# Shaping a minibinder around a tryptophan

A tryptophan sat in the middle of our site on an ArsR family transcriptional regulator, offering its broad ring to an 84-residue minibinder. Everything you will see was computed rather than measured: the interfaces were modelled, and effects on binding were predicted from those models.

The target: METEKGPGRESEKGPEQDLLADDDPRGEQLPQPDAADIELVKVLHALGDPVRLWLLKVYADGGQYSCKPGALGLDHLHKSTVSHHMRTLRESGVTSTRVVGRNRYVRLRREDLDARFPGLLDALIKSLPY

The starting binder: QAFAFGGESSEQAQYNFLSDQLVALEEKAKRLRRMRAEGESEEAIKEQERQIRNMSRVLSEYLEQSGGKFPDLEERFRNILANI

Structure prediction before any mutation:
């Protein structure tokens, strides 16, 4: 007996809507420091860049953002450059990245950073790089 | 004495950065128009609209704090928003 043939492909509905309906962080989370291990110097280094400060301000609304350059205002950058920025923010503890299927979604680790460094994020979000 | 000696000035760097973000916003607006014309799902259209609103908010903050230094970018920003 043949296996189930693949379903007729439907619309692209689902992944992002499922993420909104399911606020569960149990999609595969990429490696990041535990909140207690976040280091101020690494955070400051990660945010000492105009692109990453822009991203901080974009993420400040508390949303989850696709890592695709179009979602981030970074269409003009090579994908490897965007990937570098995402990794730098993640490894410093500023953001977390969740993988669902082929999609990656980023959000600001606001609660963790506010607990570790009270007032720091607010000051940075209100500042401009120039 | 110049502060941005030996490289792109802070004002020039700010201009170039904002110009790049305006290109990106315009591309998102063009994509939104295509998504509407092609009948993409309501969920996809709402998410694109949300991203445009958020990017516009951040761009508006940068332009406001530039104190009118970049009137051509401000006009371009308004034109993009008027066509969403």
């Amino acid at each position: 007996m043949e296996t189930e043939k693949g379903p007729g492909r439907e619309s692209e509905k689902g992944p992002e809507q499922d993420l909104l309906a399911d606020d569960d962080p149990r999609g595969e989370q990429l490696p990041q420091p535990d909140a207690a291990d976040i280091e101020l110097v690494k955070v400051l280094h990660a945010l000492g860049d105009p692109v990453r400060l822009w991203l901080l301000k974009v993420y400040a609304d508390g949303g989850q953002y696709s890592c695709k350059p179009g979602a981030l205002g970074l269409d003009h950058l090579h994908k490897s450059t965007v990937s570098h920025h995402m990794r730098t923010l993640r490894e410093s503890g500023v953001t977390s990245t969740r993988v669902v299927g082929r999609n990656r979604y980023v959000r600001l680790r606001r609660e963790d950073l506010d607990a570790r460094f009270p007032g720091l994020l607010d000051a940075l979000i209100k500042s401009l790089p120039y | 004495q110049a502060f941005a000696f030996g490289g792109e000035s802070s004002e020039q760097a700010q201009y170039n950065f904002l110009s790049d973000q305006l290109v990106a916003l315009e591309e998102k607006a063009k994509r939104l128009r295509r998504m509407r014309a092609e009948g993409e799902s309501e969920e996809a259209i709402k998410e694109q609209e949300r991203q445009i609103r958020n990017m516009s908010r951040v761009l508006s903050e940068y332009l406001e704090q530039s104190g009118g230094k970049f009137p051509d970018l401000e006009e371009r920003f308004r034109n993009i928003l008027a066509n969403i």

That tryptophan was the target's W54. The binder met it with F17 and Q21 from helix 1, and M55, V58, L59 and Y62 from helix 2. Farther out, binder Q14 touched target Y130, while binder R50 and N54 made polar contacts with target D61 and Y65.

In each round, a script made swaps in the template, meaning the best binder so far.

## 1. E27→K/L59→F

This pair was predicted to improve binding and became the template. On helix 2, phenylalanine lay against target W54, as leucine had. On helix 1, position 27 only grazed target D75 before and after, though lysine's positive charge may have suited that acidic neighbour better. The pose shifted, and neither swap could claim the gain alone.

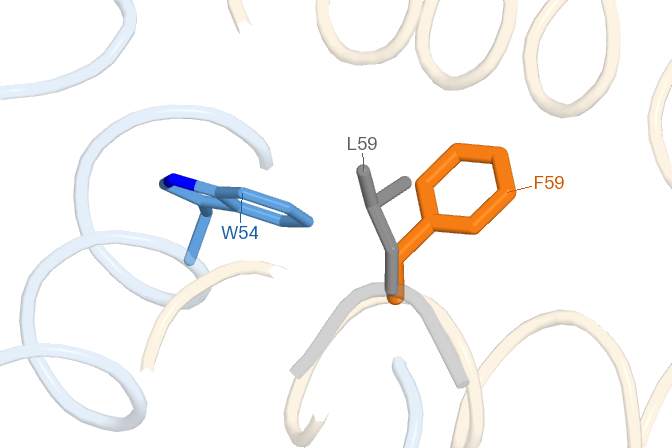
L59→F beside target W54, with the old side chain gray, the new one orange and target residues blue. These views use one predicted model apiece and draw its polar contacts as dashes; the text follows the consensus of the predictions, so the two can differ.

## 2. Q51→E

This helix 2 swap was predicted to impair binding, so the template stayed. Glutamine had rested on target Y65; glutamate met target A71 instead, and the shifted binder brought its A13 against target Y130. Those contacts offered no clear explanation.

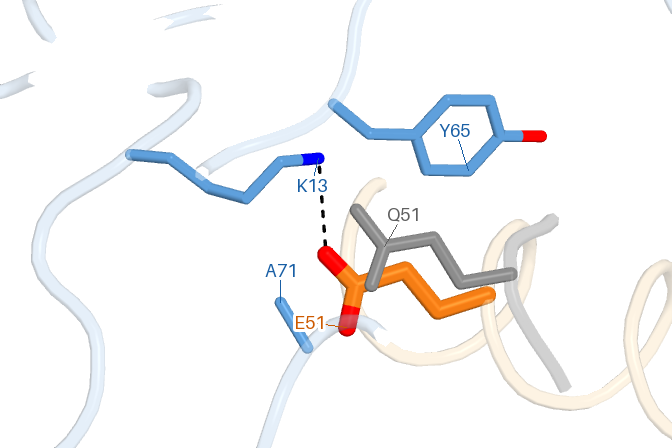
Q51→E with target K13, Y65 and A71.

## 3. Q21→N/E43→D/M55→Q

Predicted binding was severely impaired, and the model could not place the discarded variant reliably. Binder Q21 had touched target W54, and M55 target L72, while E43 on helix 2 had no lasting partner. Shortening residue 21 and making residue 55 polar plausibly loosened the central packing.

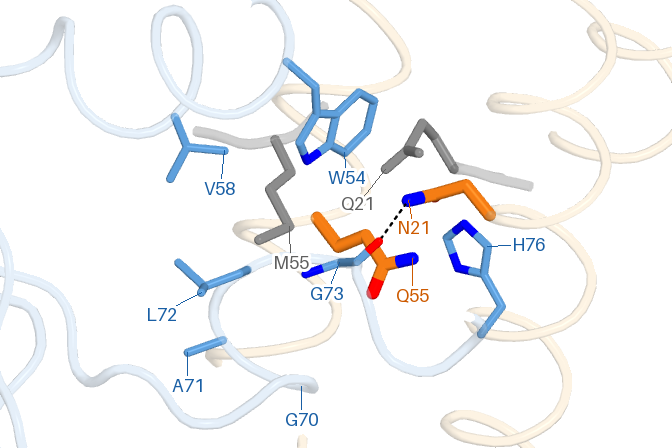
Q21→N/M55→Q near target W54, L72, G73 and H76.

## 4. F17→E/R57→V/Y62→F

These swaps were predicted to impair binding greatly, leaving no trustworthy pose, and were dropped. Binder F17 had covered target P50, V51 and W54, a nonpolar patch ill suited to glutamate. But binder R57 had hydrogen-bonded to the backbone of target K57, and Y62 had touched target W54, K57, L128 and P129, so any of the swaps could have contributed.

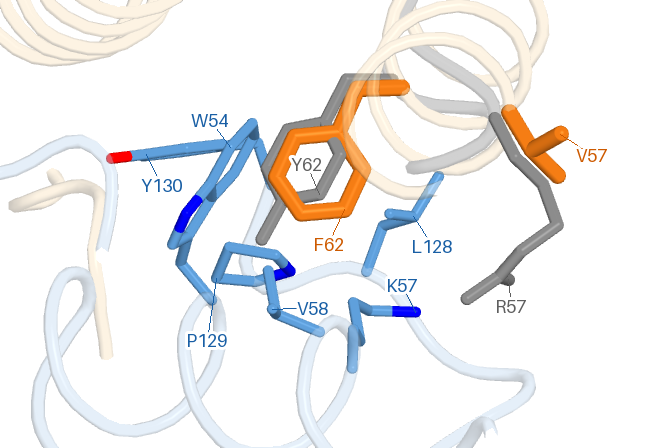
Y62→F/R57→V laid onto the earlier pose, near target W54, K57, L128 and P129.

## 5. Q14→H/F17→R/K27→Y

This helix 1 trio was predicted to impair binding and was set aside. Position 14 let go of target Y130, and position 17 left its nonpolar patch. The binder settled differently, with its new Y27 against target P31, Q32 and P33, apparently a poor exchange for the original contacts.

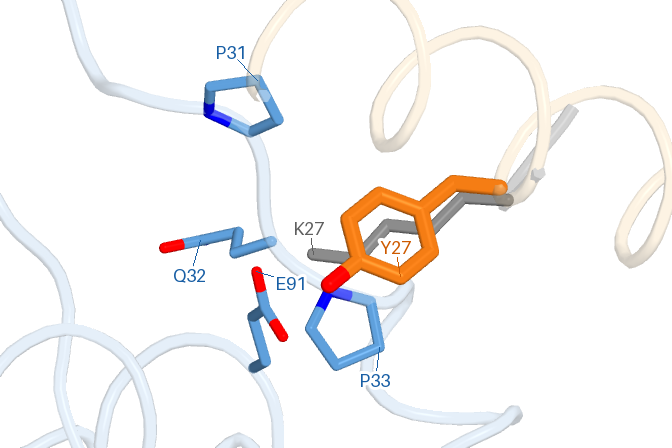
K27→Y with target P31, Q32, P33 and E91, the old binder laid onto the new pose.

## 6. Q14→A

Trimming this helix 1 side chain impaired predicted binding, and the template kept glutamine. Alanine still reached target Y130, but notice what happened on the other helix: as the pose shifted, binder R50 and N54 lost their bonds to target D61. The longer glutamine may have helped set the whole binder's position.

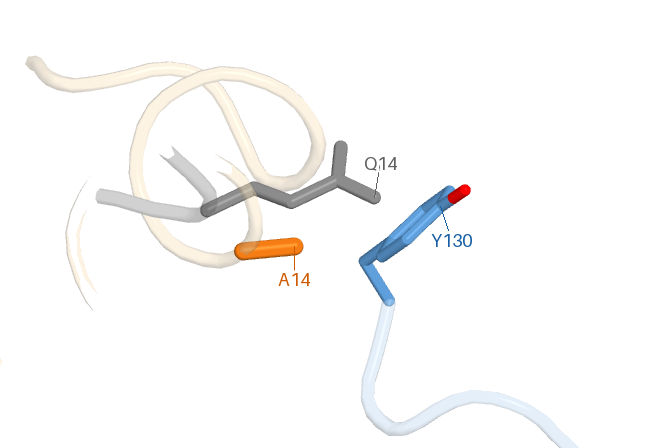
Q14→A beside target Y130.

## 7. S41→W/N54→H/Y62→S

Here the prediction was a large impairment of binding, with no dependable pose, and the template stood. Binder S41 lay in a loop without steady target contact. On helix 2, however, N54 had hydrogen-bonded to target D61, Y65 and the V58 backbone, and Y62 had spanned target W54 through to P129. Little serine probably could not replace that ring, although its effect was not isolated.

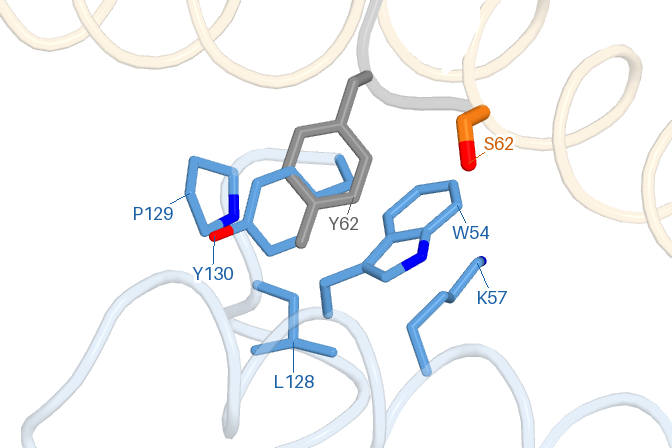
Y62→S among target W54, K57, L128, P129 and Y130.

## 8. R57→E/Q65→F

This helix 2 pair was predicted to impair binding sharply and went no further. Binder R57 had bonded to the backbone of target K57, and Q65 had leaned on target L128. Glutamate's side chain could not donate that hydrogen bond and may have been repelled by target D61, but without a credible pose this remained an inference.

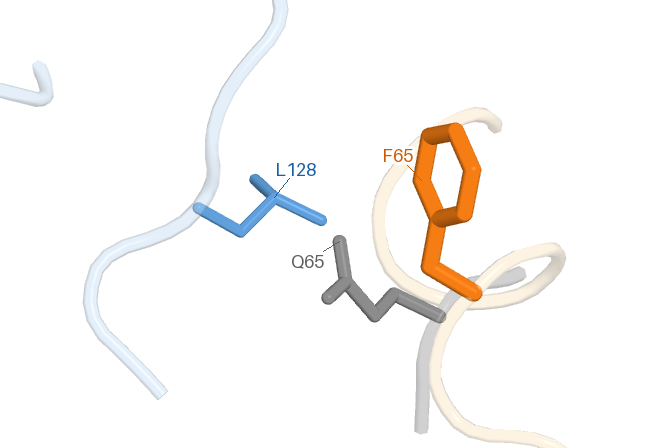
Q65→F laid onto the earlier pose beside target L128.

## 9. Q14→V/F59→W/Q65→W

Modelled binding was again badly impaired, and the swaps were abandoned. The original residues had touched target Y130, W54 and L128, respectively. Two bulky tryptophans may have crowded the face of helix 2, though no reliable arrangement emerged to show it.

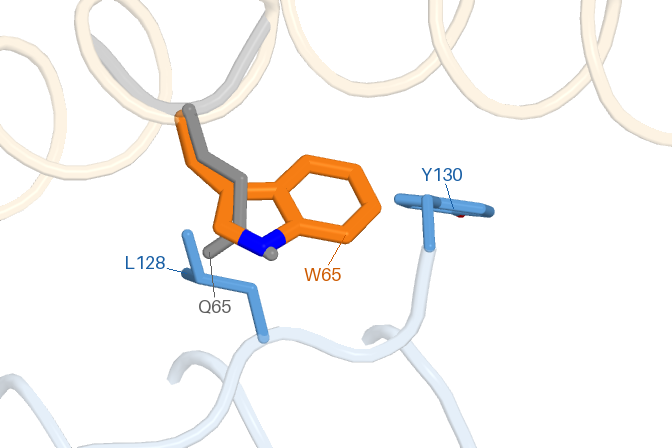
Q65→W laid onto the earlier pose near target L128 and Y130.

## 10. F5→A/Q14→A

The two alanines were predicted to impair binding and were not kept. Loop position 5 had no steady partner either way, and A14 still touched target Y130. As in round 6, the binder shifted and its R50 lost the salt bridge to target D61. Binder R57 picked up that bridge, evidently without making up the difference.

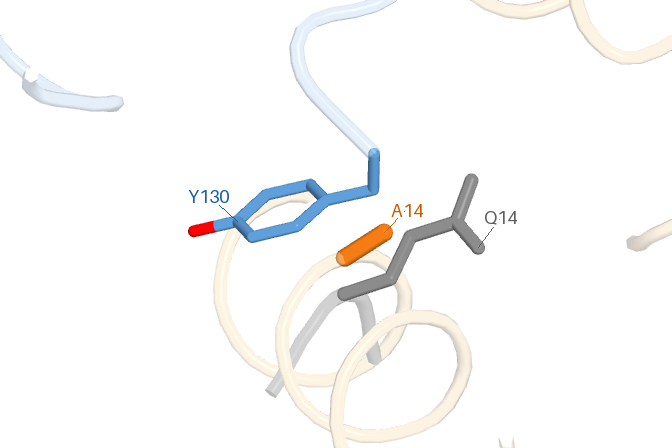
Q14→A next to target Y130.

## 11. Q14→A/D20→T

This helix 1 combination also impaired predicted binding, leaving the template unchanged. The positions kept their target partners, Y130 and H76, but binder A24 slipped off target G73, and N54 no longer pressed against target D61. Each of these A14 variants had moved the pose and fared worse, so threonine's own effect was unclear.

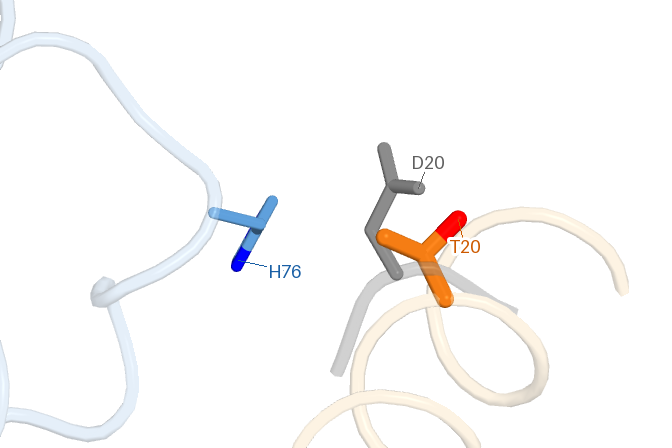
D20→T beside target H76.

## 12. K46→A/Q51→E/N54→T

Together, these helix 2 swaps were predicted to improve binding, and all entered the template. Position 46 had no steady contact before or after. Residue 51 moved from target Y65 to G70 and A71, close to the like charge of D75. Threonine gave up asparagine's hydrogen bonds and nestled against target V58, a reasonable partner for its methyl group.

The shift cost binder R50 its salt bridge, but binder K28 gained one with target D75, while Q21 and R57 gained hydrogen bonds to target H76 and the V58 backbone, respectively. Remember that Q51→E alone had lost. Its companions may have changed its setting, or simply outweighed its cost.

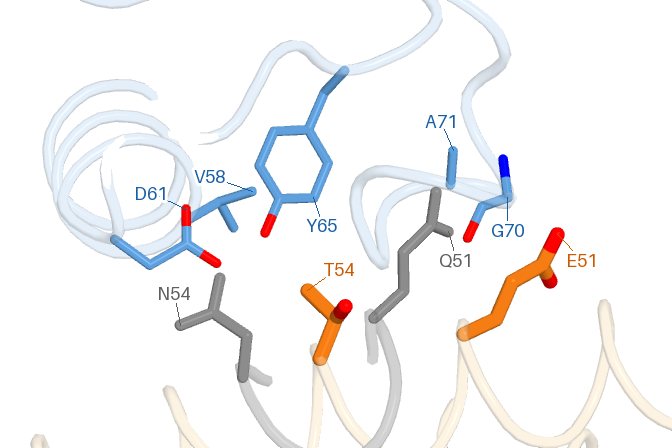
N54→T/Q51→E with target V58, D61, Y65, G70 and A71.

## 13. A13→N

This helix 1 swap left predicted binding about level, so alanine stayed. Both side chains touched target Y130. Gains and losses elsewhere seemed to cancel: binder S10 found the backbone of target Y130, for example, while binder Q65 released that of target K126.

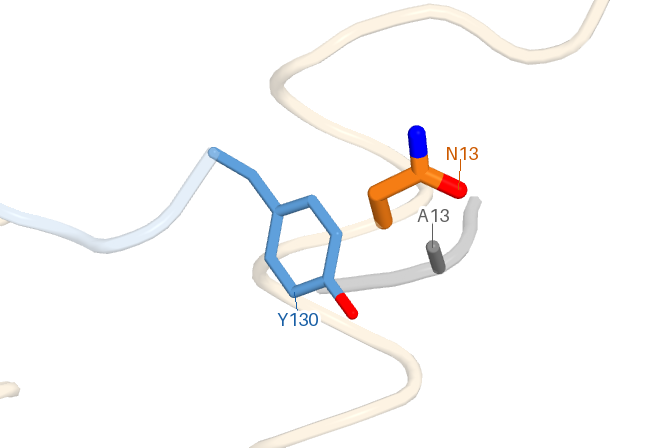
A13→N beside target Y130.

## 14. F5→V

Valine was predicted to make little difference to binding and was not adopted. Neither residue at this loop position engaged the target consistently, which fitted the flat result.

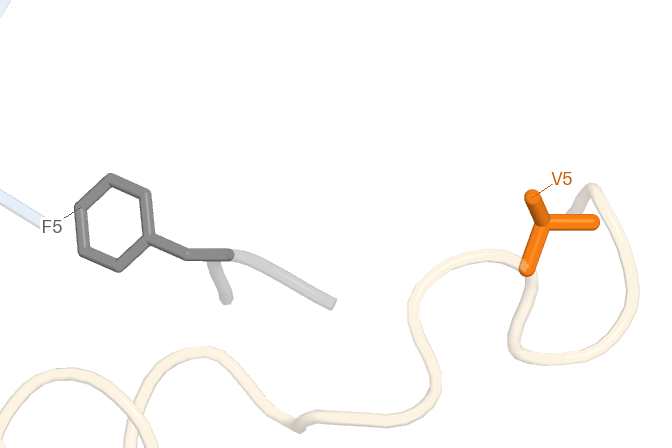
F5→V with the old binder laid onto the new pose and no target residue close enough to draw.

## 15. F59→L

Restoring leucine on helix 2 was predicted to improve binding, giving a new template. Both side chains met target W54, so the contacts did not reveal why; perhaps leucine fitted more easily. This hinted that E27→K had supplied the gain in round 1, although the surrounding sequence had since changed.

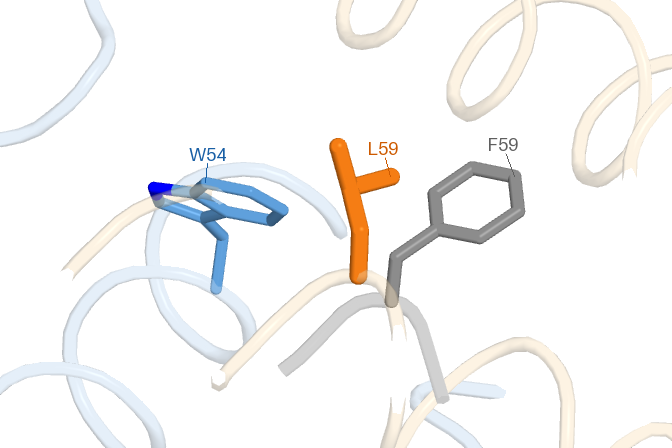
F59→L beside target W54.

## 16. F17→M

Methionine at this helix 1 position was predicted to impair binding, and phenylalanine remained. The ring had covered target P50, V51 and W54, whereas methionine merely brushed P50 and W54. Being nonpolar was apparently not enough without a broad, rigid face.

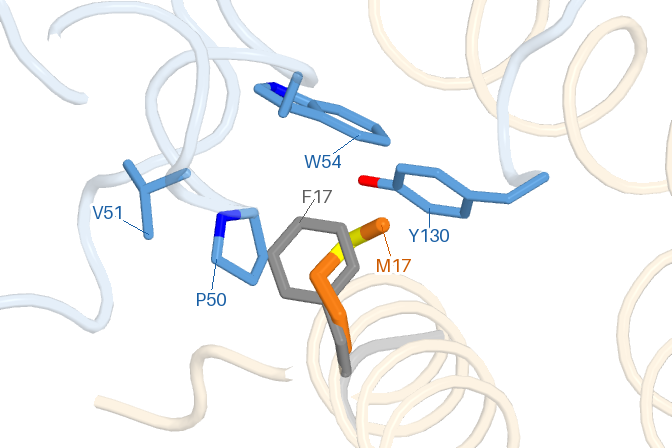
F17→M with target P50, V51, W54 and Y130.

## 17. K28→Y/V58→F

This pair was predicted to impair binding heavily and was rejected, its pose unresolved. On helix 1, K28 had bonded to the target's G70 backbone and paired with D75, using a charge that tyrosine lacked. On helix 2, binder V58 had fitted against target W54, K57 and V58, where phenylalanine may have been too large.

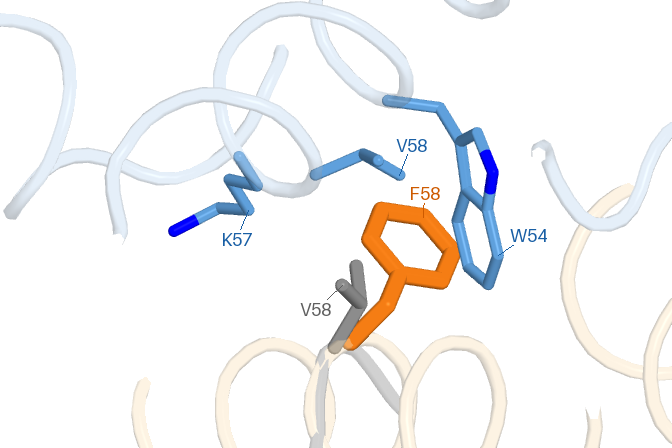
V58→F laid onto the earlier pose among target W54, K57 and V58.

## What the target wanted

The best design was the template from round 15, carrying E27→K/K46→A/Q51→E/N54→T. Its interface was modelled with confidence, and its predicted binding was far better than at the start.

Its sequence: QAFAFGGESSEQAQYNFLSDQLVALEKKAKRLRRMRAEGESEEAIAEQEREIRTMSRVLSEYLEQSGGKFPDLEERFRNILANI

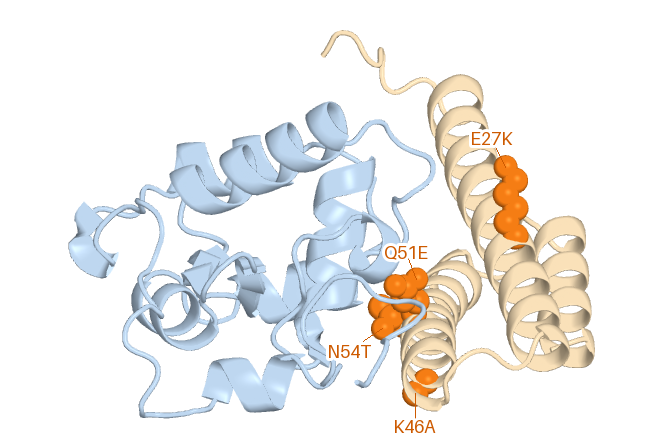
The final complex, with the target pale blue, the binder pale orange and side chains changed from the start as orange spheres.

So what should you take away? The predictions favored close packing around target W54: an aromatic ring at binder position 17, leucine over phenylalanine at 59, and the retained M55 and compact V58. Beside this core, binder T54 met target V58, Y62 covered target K57 and P129, and glutamine outperformed alanine at 14, against target Y130.

Around the rim, the favored design used long polar side chains. Binder K28 and R57 paired with target D75 and D61, while Q21 and Q65 supplied hydrogen bonds. Support for these, as for M55, V58 and Y62, came only from contacts and combined swaps.

The predictions argued against replacing the ring at 17, trimming 14 to alanine or introducing E51 by itself. Above all, they disfavored combinations that put polar groups or extra bulk into the core, or stripped the positive charges from 28 and 57.